# A nanobody on a plant helical domain: substitutions across the three binding loops

## The two sequences and the site

The target was a plant-specific domain of the TIGR01589 family, from Poaceae, and the binder was a nanobody. Both chains are numbered sequentially from the first residue shown, so the nanobody numbers follow no antibody scheme.

Target: MALGDNSNPASYIHTVQHLIERCMTFGMSMEECMEALAKRADVQPVVTSTVWKELEKENKEFFDQYKQWMSEKRSATSNS

Starting nanobody: EVQLVESGGGLVQAGGSLRLSCVASGIRLIYSIMAWYRQPPGNERDWVATIRFPDTTYADSVKGRFTVSRDNAKNTLYLQMNSLEPEDTATYYCWDKTKKIWGQGTLVTVSS

Co-folded model of the target and the binder:
């Protein structure tokens, strides 16, 4: 779906961004966020991944750190 | 233009509590690893606490007494300081570890 299907496409994108940000406060990956937003907010996964990737481009240093942290936690959970 | 502005410092008696605030502008704190440091008079800056995604970590000297938190809607980092001791006297700084930006500091003085 083009994001113009809502009455305000910019508002829809900001809503999706806000939902992604909440997922990140729980330590979720992009894939986990895609699943959660599809189930809970009826957001198509492709919309979620598109917004996530744009956030990555805008905040490269943060997302590099976020991915590193997730990798550490998943390894620690497996081995500890 | 990116700025971090601390507030909430002041004079408090030992055993008291204070809450420090760090308001960010020009950036959104959700996209940063944030920390608190403190500099006692005549000493080096010491790490106090870090908020790294959902995780918080603390220096041993403040564990159980201090709590770091964040309000993303207000773009504000907090440090709740309970059971204050004279050794906690310092200028407290917020630190954006991701963007490498210091705040200007807020002075906390704990009297015995």

Nobody has measured affinity for any of these designs; the structures and the verdicts on binding alike are computed.

The target's site was mostly helical. Its center was aromatic, with F62, F63, Y66 and W69 close to Q65, and its edges were charged, with E21 and E61 on one side and E72 and K73 on the other. T25, F26, G27 and N59 completed the surroundings.

In the starting model, the binder's CDR1 placed R28 in a salt bridge with E21, I30 against E21, Y31 among E21, M24, N59, F62 and F63 with a hydrogen bond to E21, and I33 against Q65. In CDR2, F53 covered F62, Q65, Y66 and W69. R52, P54 and D55 all touched W69, with R52 also bridging to E72 and D55 to K73. In CDR3, T98 met E61, F62 and Q65.

## Step 1: I33Y

Introduced into the incumbent, here the starting design, I33Y was predicted to produce a loss in binding to the target. I33, in CDR1, had rested on the target's Q65, and Y33 did the same, gaining no new partner. One inference is that the bulky F53 already covered the nearby aromatic surface, leaving the larger ring little to add. The incumbent kept I33.

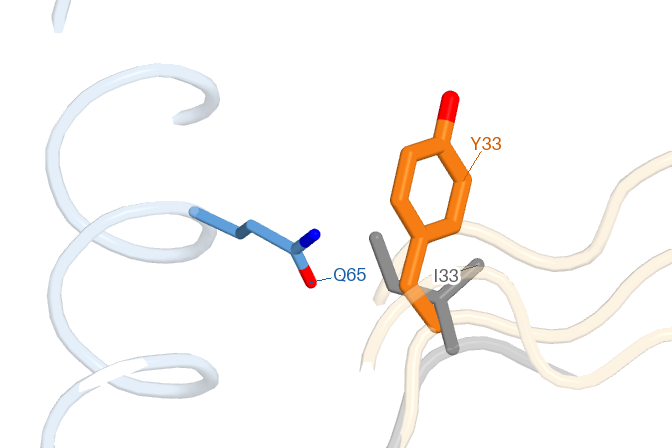
Close-up of I33Y, with the old side chain in gray, the new one in orange and the target's Q65 in blue. Here and below, any dashes link polar atoms that lie close in one sampled model; the discussion ignores those that don't recur across predictions.

## Step 2: F53P

Note on F53P: predicted binding went up. F53, in CDR2, had spread over the target's F62, Q65, Y66 and W69. P53 gave up all four and touched only T25, while neighboring P54 gained contact with F26. The gain therefore came despite a smaller footprint for this side chain. Proline's rigidity may have suited the loop, though the contacts alone do not show it. P53 was carried forward in the new incumbent.

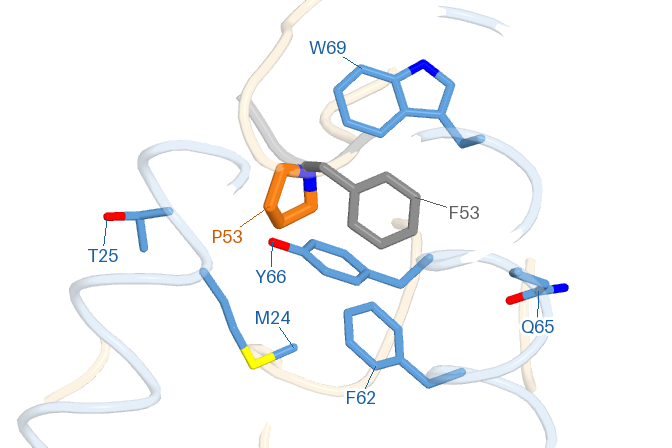
Close-up of F53P, with target residues M24, T25, F62, Q65, Y66 and W69.

## Step 3: S32A

Should the binder carry S32A, its affinity for the target was predicted to fall a long way. S32, in CDR1, had only grazed the target's F62, and A32 did likewise. The differences lay elsewhere: R52 lost W69, P54 lost F26 and T98 lost F62, while P53 picked up F62. Removing one hydroxyl may have disturbed how the loops sat together, but the direct contact does not explain so large a drop. S32 stayed.

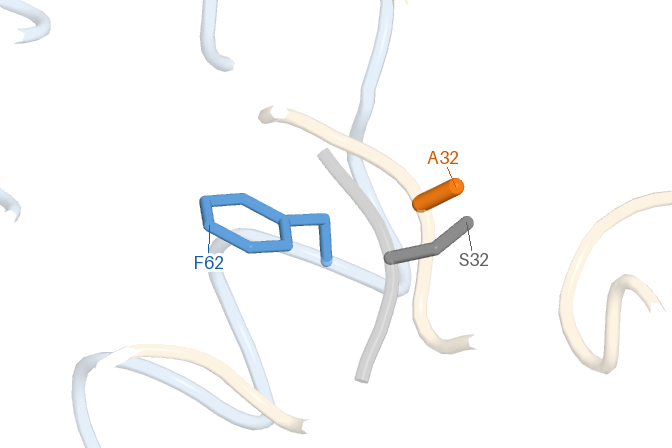
Close-up of S32A beside the target's F62.

## Step 4: I33Y

Introduced into the incumbent, which now carried P53, I33Y was predicted to produce no net change in binding to the target. I33 had touched only Q65; this time Y33 reached F62 as well, while P54 lost G27. With F53 gone, the tyrosine ring plausibly had more room on the aromatic surface, and its added contact may have been offset by the one lost. The incumbent was left as it was, with I33.

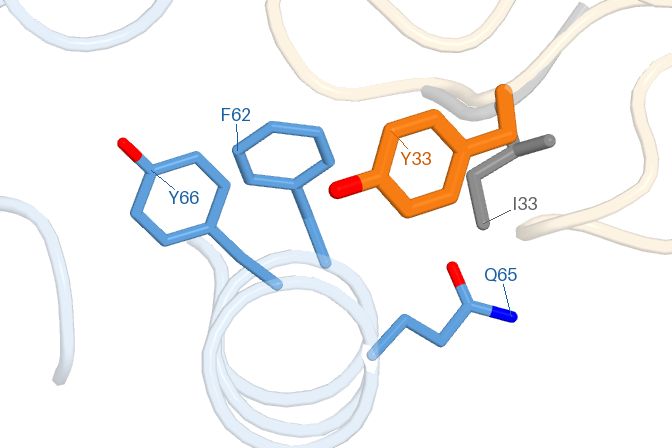
Close-up of I33Y on the P53 background, with target residues F62, Q65 and Y66.

## Step 5: S32G

Note on S32G: predicted binding went down, and by a large margin. S32 had made only marginal contact with the target's F62. With G32 the model did not settle on a trustworthy placement for the nanobody, so there were no new contacts to compare. Glycine has no side chain and adds flexibility, which may have loosened CDR1. The incumbent retained S32.

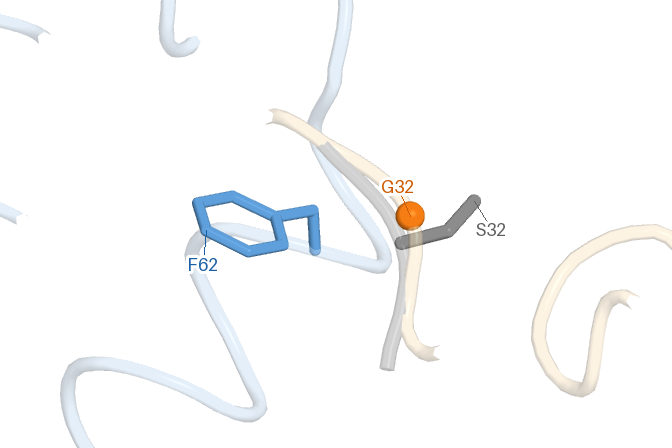
Close-up of S32G, with the target's F62.

## Step 6: R52F + P53L

Should the binder carry R52F + P53L, its affinity for the target was predicted to fall. Both positions are in CDR2. R52 had lain against W69 and P53 against T25. F52 now covered F62, Q65, Y66 and W69, and L53 covered M24, F62, Y66 and W69, but P54 lost F26 and G27. More greasy contact did not bring stronger predicted binding; a displaced P54 may have been part of the cost. The pair was tested together, so neither substitution can be blamed alone. Neither was kept.

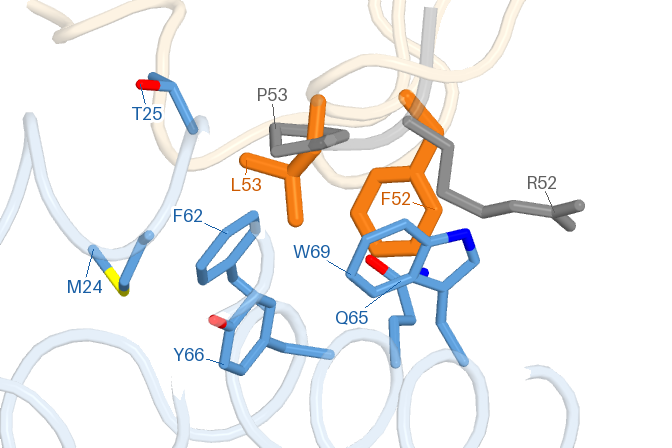
Close-up of R52F and P53L, with target residues M24, T25, F62, Q65, Y66 and W69.

## Step 7: I30S

Introduced into the incumbent, I30S was predicted to produce a large loss in binding to the target. I30, in CDR1, had rested on the target's E21. S30 kept that contact and added a hydrogen bond to E21, and Y31 gained L55. On paper the contacts improved, so they do not account for the result. The likeliest inference is that the lost aliphatic bulk mattered more than the new polar contact. I30 remained.

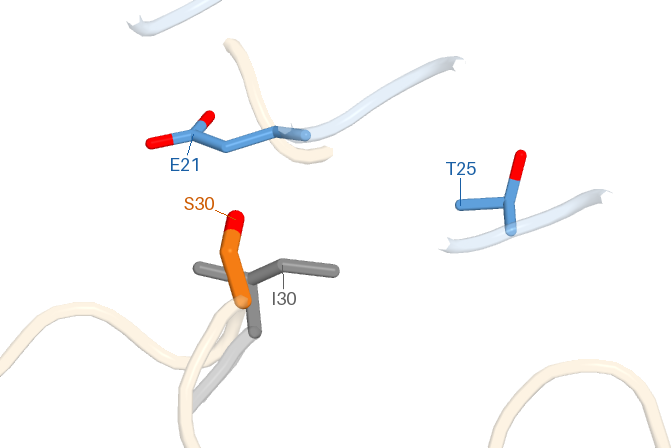
Close-up of I30S, with target residues E21 and T25.

## Step 8: R28K

Note on R28K: predicted binding went down. R28, in CDR1, had formed a salt bridge with the target's E21. K28 preserved it, and Y31 gained contact with M24. Since the charge was unchanged, charge alone was evidently not enough; arginine's broader charged group may have suited this spot better than lysine's single amine. The contacts themselves do not reveal the penalty. R28 was retained.

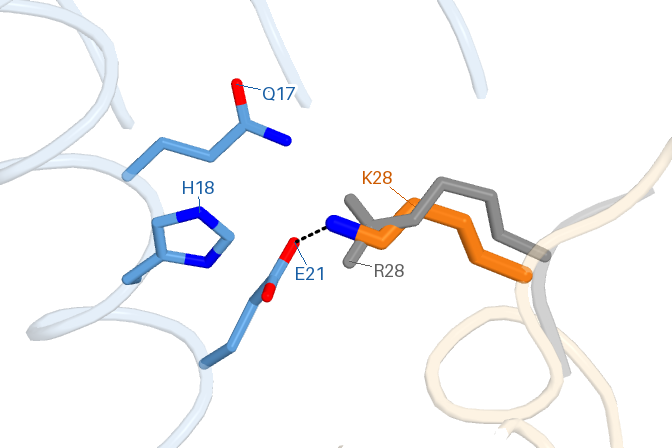
Close-up of R28K, with target residues Q17, H18 and E21.

## Step 9: Y31D

Should the binder carry Y31D, its affinity for the target was predicted to fall steeply. Y31, in CDR1, had been one of the busiest binder residues, hydrogen-bonded to E21 and in contact with E21, N59, F62 and F63. For D31 the model offered no dependable binding arrangement. The substitution removed an aromatic ring from an aromatic patch and put a negative charge near E21, which would be expected to repel it. Y31 stayed in the incumbent.

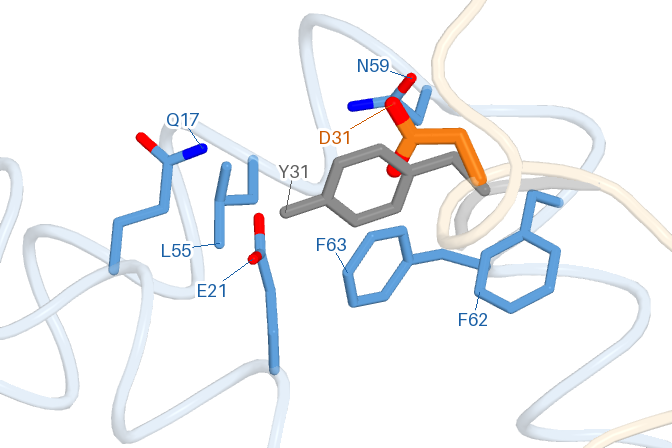
Close-up of Y31D, the variant laid onto the earlier design's pose, with target residues Q17, E21, L55, N59, F62 and F63.

## Step 10: D55F

Introduced into the incumbent, D55F was predicted to produce a large loss in binding to the target. D55, in CDR2, had touched W69 and formed a salt bridge with K73. With F55 the modelled placement was too uncertain to read contacts from. Phenylalanine could in principle have met W69, but it carries no charge to pair with K73, and that missing partnership is a reasonable explanation. D55 was kept.

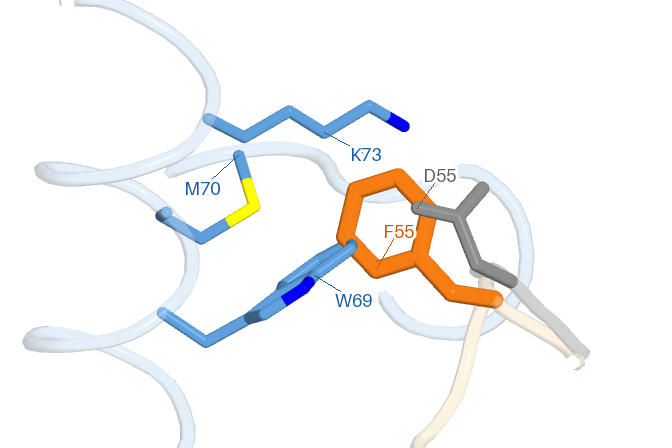
Close-up of D55F, the variant laid onto the earlier design's pose, with target residues W69, M70 and K73.

## Step 11: S32D

Note on S32D: predicted binding went far down. S32 had just brushed the target's F62, and D32 left the nanobody without a reliable modelled position. A negative charge beside a phenylalanine is a poor match, which may have contributed, although the uncharged A32 and G32 had also been predicted to do badly. The incumbent still carried S32.

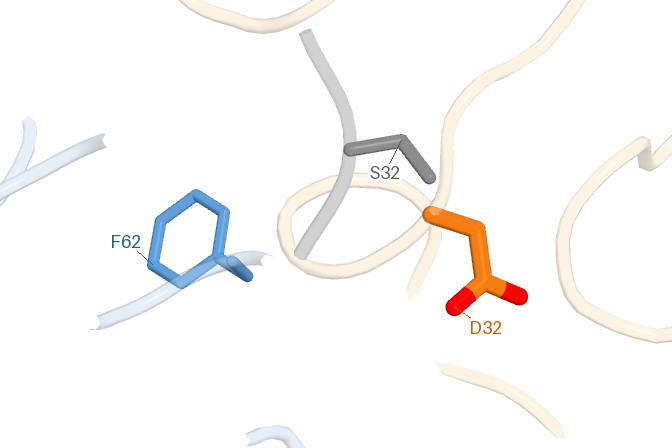
Close-up of S32D, with the target's F62.

## Step 12: I30F + D55L

Should the binder carry I30F + D55L, its affinity for the target was predicted to fall by a wide margin. In CDR1, I30 had met only E21, whereas F30 met E21, M24, T25 and F62. In CDR2, D55 had combined contact with W69 and a salt bridge to K73; L55 kept only W69. P53 gained F62, but R52 lost W69 and T98 lost E61 and F62. The missing salt bridge probably hurt, though the paired test cannot apportion the loss. Both original residues stayed.

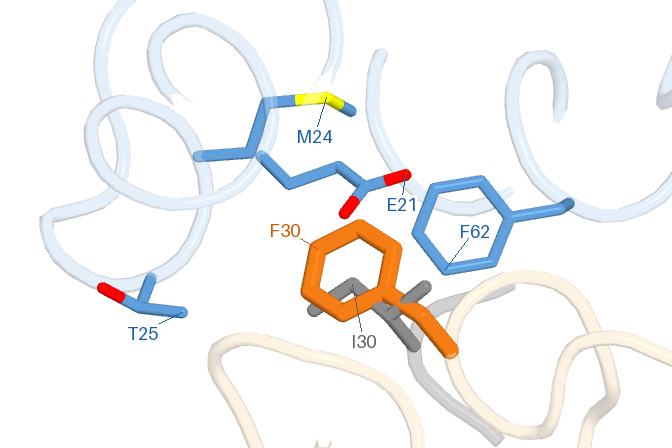
Close-up of I30F from the I30F and D55L pair, with target residues E21, M24, T25 and F62.

## Step 13: Y31F + P53S

Introduced into the incumbent, Y31F + P53S was predicted to produce a large loss in binding to the target. Y31 had hydrogen-bonded to E21 while touching N59, F62 and F63, and P53 had rested on T25. The variant had no trustworthy modelled pose. F31 keeps the ring but lacks the hydroxyl, so it could not replace the side chain's hydrogen bond; that may have mattered, but P53S changed at the same time. Y31 and P53 were both retained.

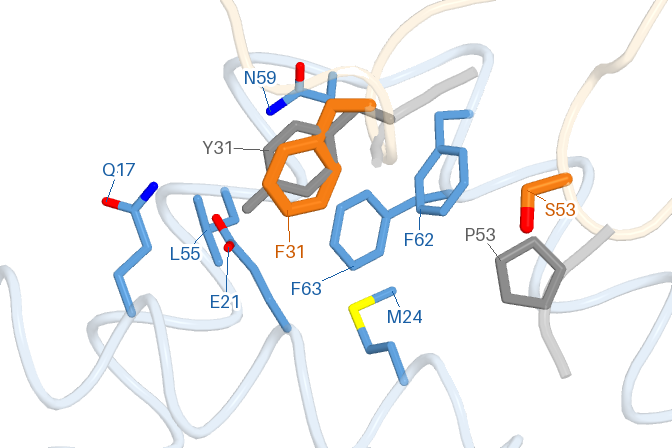
Close-up of Y31F and P53S, with target residues Q17, E21, M24, L55, N59, F62 and F63.

## Step 14: P54Y

Note on P54Y: predicted binding went down, again by a lot. P54, in CDR2, had sat against F26 and G27. Y54 moved to F62, Y66 and W69, and P53 gained F62. In exchange, D55 lost its salt bridge with K73 and T98 lost E61 and F62. The large ring seems to have gained aromatic contact at its neighbors' expense. P54 stayed.

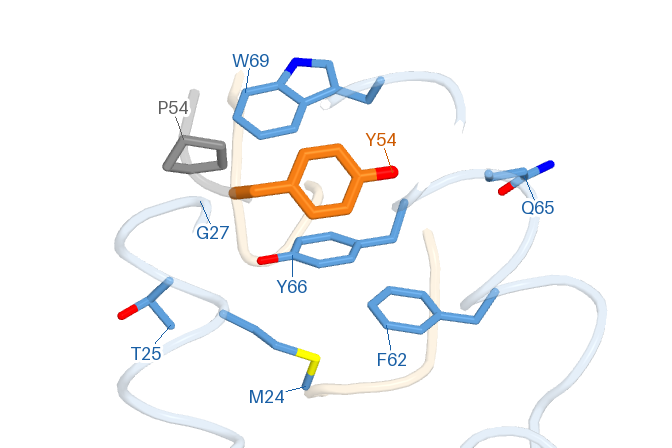
Close-up of P54Y, with target residues M24, T25, G27, F62, Q65, Y66 and W69.

## Step 15: I30Y

Should the binder carry I30Y, its affinity for the target was predicted to fall heavily. I30 had made a modest contact with E21, and Y30 produced no binding pose that could be relied on. Tyrosine is both larger and more polar than isoleucine, so a poor fit in this part of CDR1 is a fair inference, though no contacts were available to test it. The incumbent kept I30.

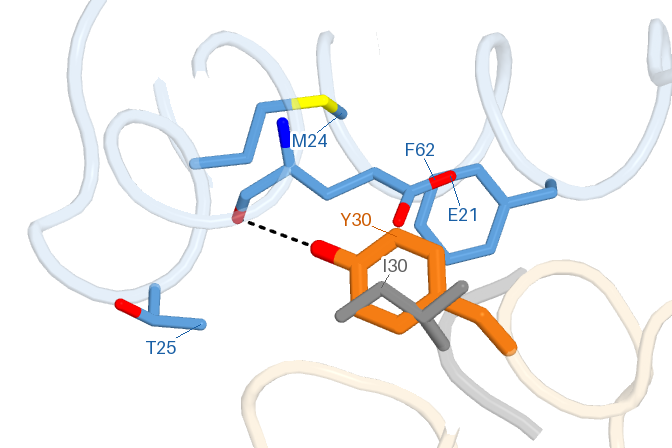
Close-up of I30Y, with target residues E21, M24, T25 and F62.

## Step 16: S32T

Introduced into the incumbent, S32T was predicted to produce a large loss in binding to the target. T32 retained the hydroxyl and the same fleeting contact with F62. P53 gained F62, while T98 lost Q65. The extra methyl group may have been too much for a tight spot, but these small contact changes do not explain the size of the drop. S32 was left in place.

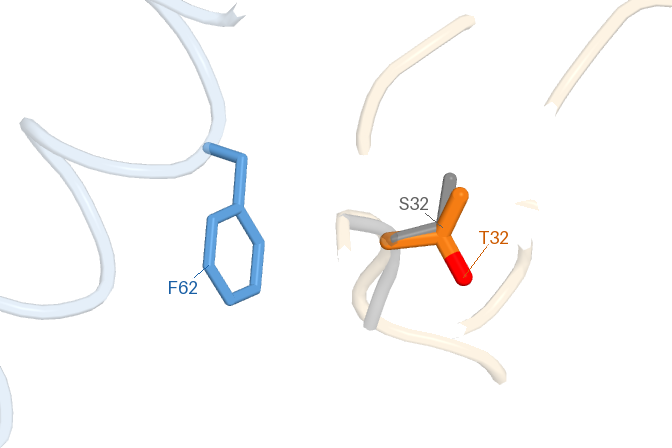
Close-up of S32T, with the target's F62.

## Step 17: I30V + K97L

Note on I30V + K97L: predicted binding went up. V30, in CDR1, kept I30's contact with E21 using a slightly smaller aliphatic side chain. In CDR3, K97 had made no lasting contact with the target, and L97 just reached Q65. Replacing a charged residue with a greasy one may have suited the nearby aromatic surface, but the contacts barely changed and the two substitutions were not separated. Both were carried forward in the new incumbent.

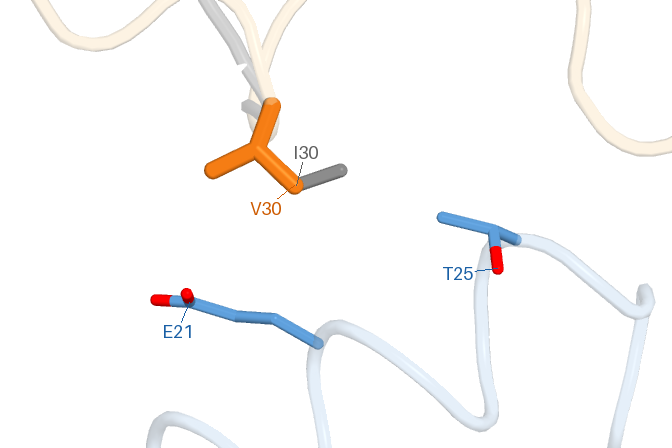
Close-up of I30V from the I30V and K97L pair, with target residues E21 and T25.

## Step 18: I33Y

Should the binder carry I33Y, now alongside P53, V30 and L97, its affinity for the target was predicted to rise. I33 had touched only Q65; Y33 reached F62, Q65, Y66 and W69. D55 added contact with K73, and the backbone of L97 formed a hydrogen bond to Q65, while P54 lost G27. The aromatic ring now met the target's aromatic surface broadly, a likely source of the gain. Y33 joined the incumbent.

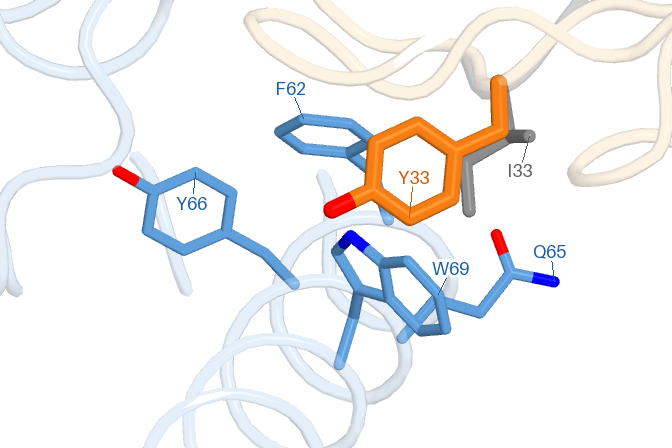
Close-up of I33Y on the V30 and L97 background, with target residues F62, Q65, Y66 and W69.

## Step 19: Y31F + P53F

Introduced into the incumbent, Y31F + P53F was predicted to produce a large loss in binding to the target. Y31 had held E21 by a hydrogen bond and touched N59, F62 and F63; P53 had rested on T25. No dependable pose emerged for the variant. F31 lacked the hydroxyl, and F53 restored a bulky ring that may have competed with Y33 for space. The two effects cannot be separated. Y31 and P53 were kept.

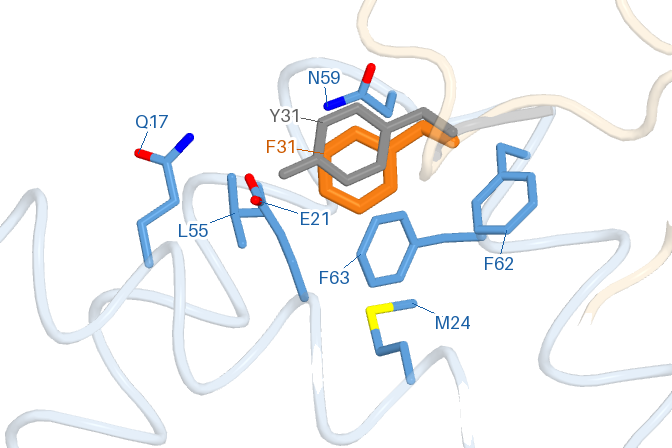
Close-up of Y31F from the Y31F and P53F pair, with target residues Q17, E21, M24, L55, N59, F62 and F63.

## The best design

The best design was the incumbent from step 18, carrying I30V + I33Y + F53P + K97L relative to the start. Its predicted binding was far better than the starting design's, and its modelled interface was confident.

Final nanobody: EVQLVESGGGLVQAGGSLRLSCVASGIRLVYSYMAWYRQPPGNERDWVATIRPPDTTYADSVKGRFTVSRDNAKNTLYLQMNSLEPEDTATYYCWDLTKKIWGQGTLVTVSS

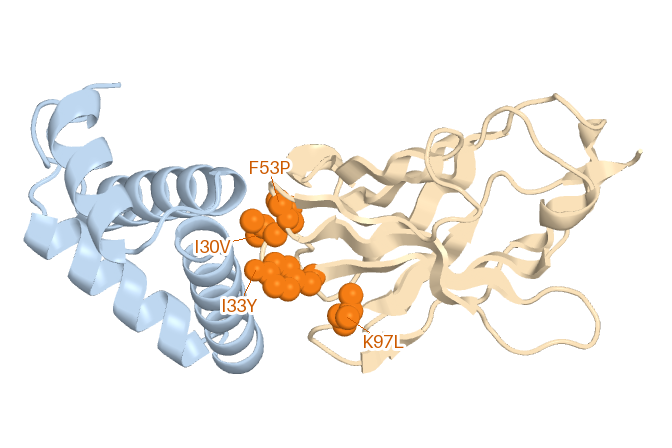
The whole final complex, with the target in pale blue, the binder in pale orange and the side chains that differ from the start as orange spheres.

## What this target wants from a binder

The predictions favor an aromatic center flanked by charged contacts. At binder position 31, they favor tyrosine, which combines a ring against F62 and F63 with a hydrogen bond to E21. Aspartate was predicted to do badly, and phenylalanine fared no better, though only in pairs. Position 33 rewards tyrosine only in the right surroundings: the same substitution went from a loss to neutral to a gain as the neighboring residues changed.

At the edges, the predictions favor arginine at 28, facing E21, and aspartate at 55, where it can pair with K73 and touch W69. Keeping the charge with lysine at 28 was not enough, and an uncharged, greasy residue at 55 is best avoided, although the leucine result came from a pair.

Position 30 appears to want a compact, branched aliphatic residue. Serine and tyrosine were predicted to be much worse, as was phenylalanine in a pair; valine was accepted alongside L97, so its own share is unknown, as is leucine's at 97. Position 32 favors serine over alanine, glycine, aspartate and threonine, for reasons the contacts do not reveal.

In CDR2, the predictions favor proline at 53 and 54. Larger side chains there gained contacts with F62, Y66 and W69 in some models, yet predicted binding still fell. For this target, the count of aromatic contacts is a poor guide by itself; a new one should not cost the E21 and K73 pairings or the places of neighboring loop residues.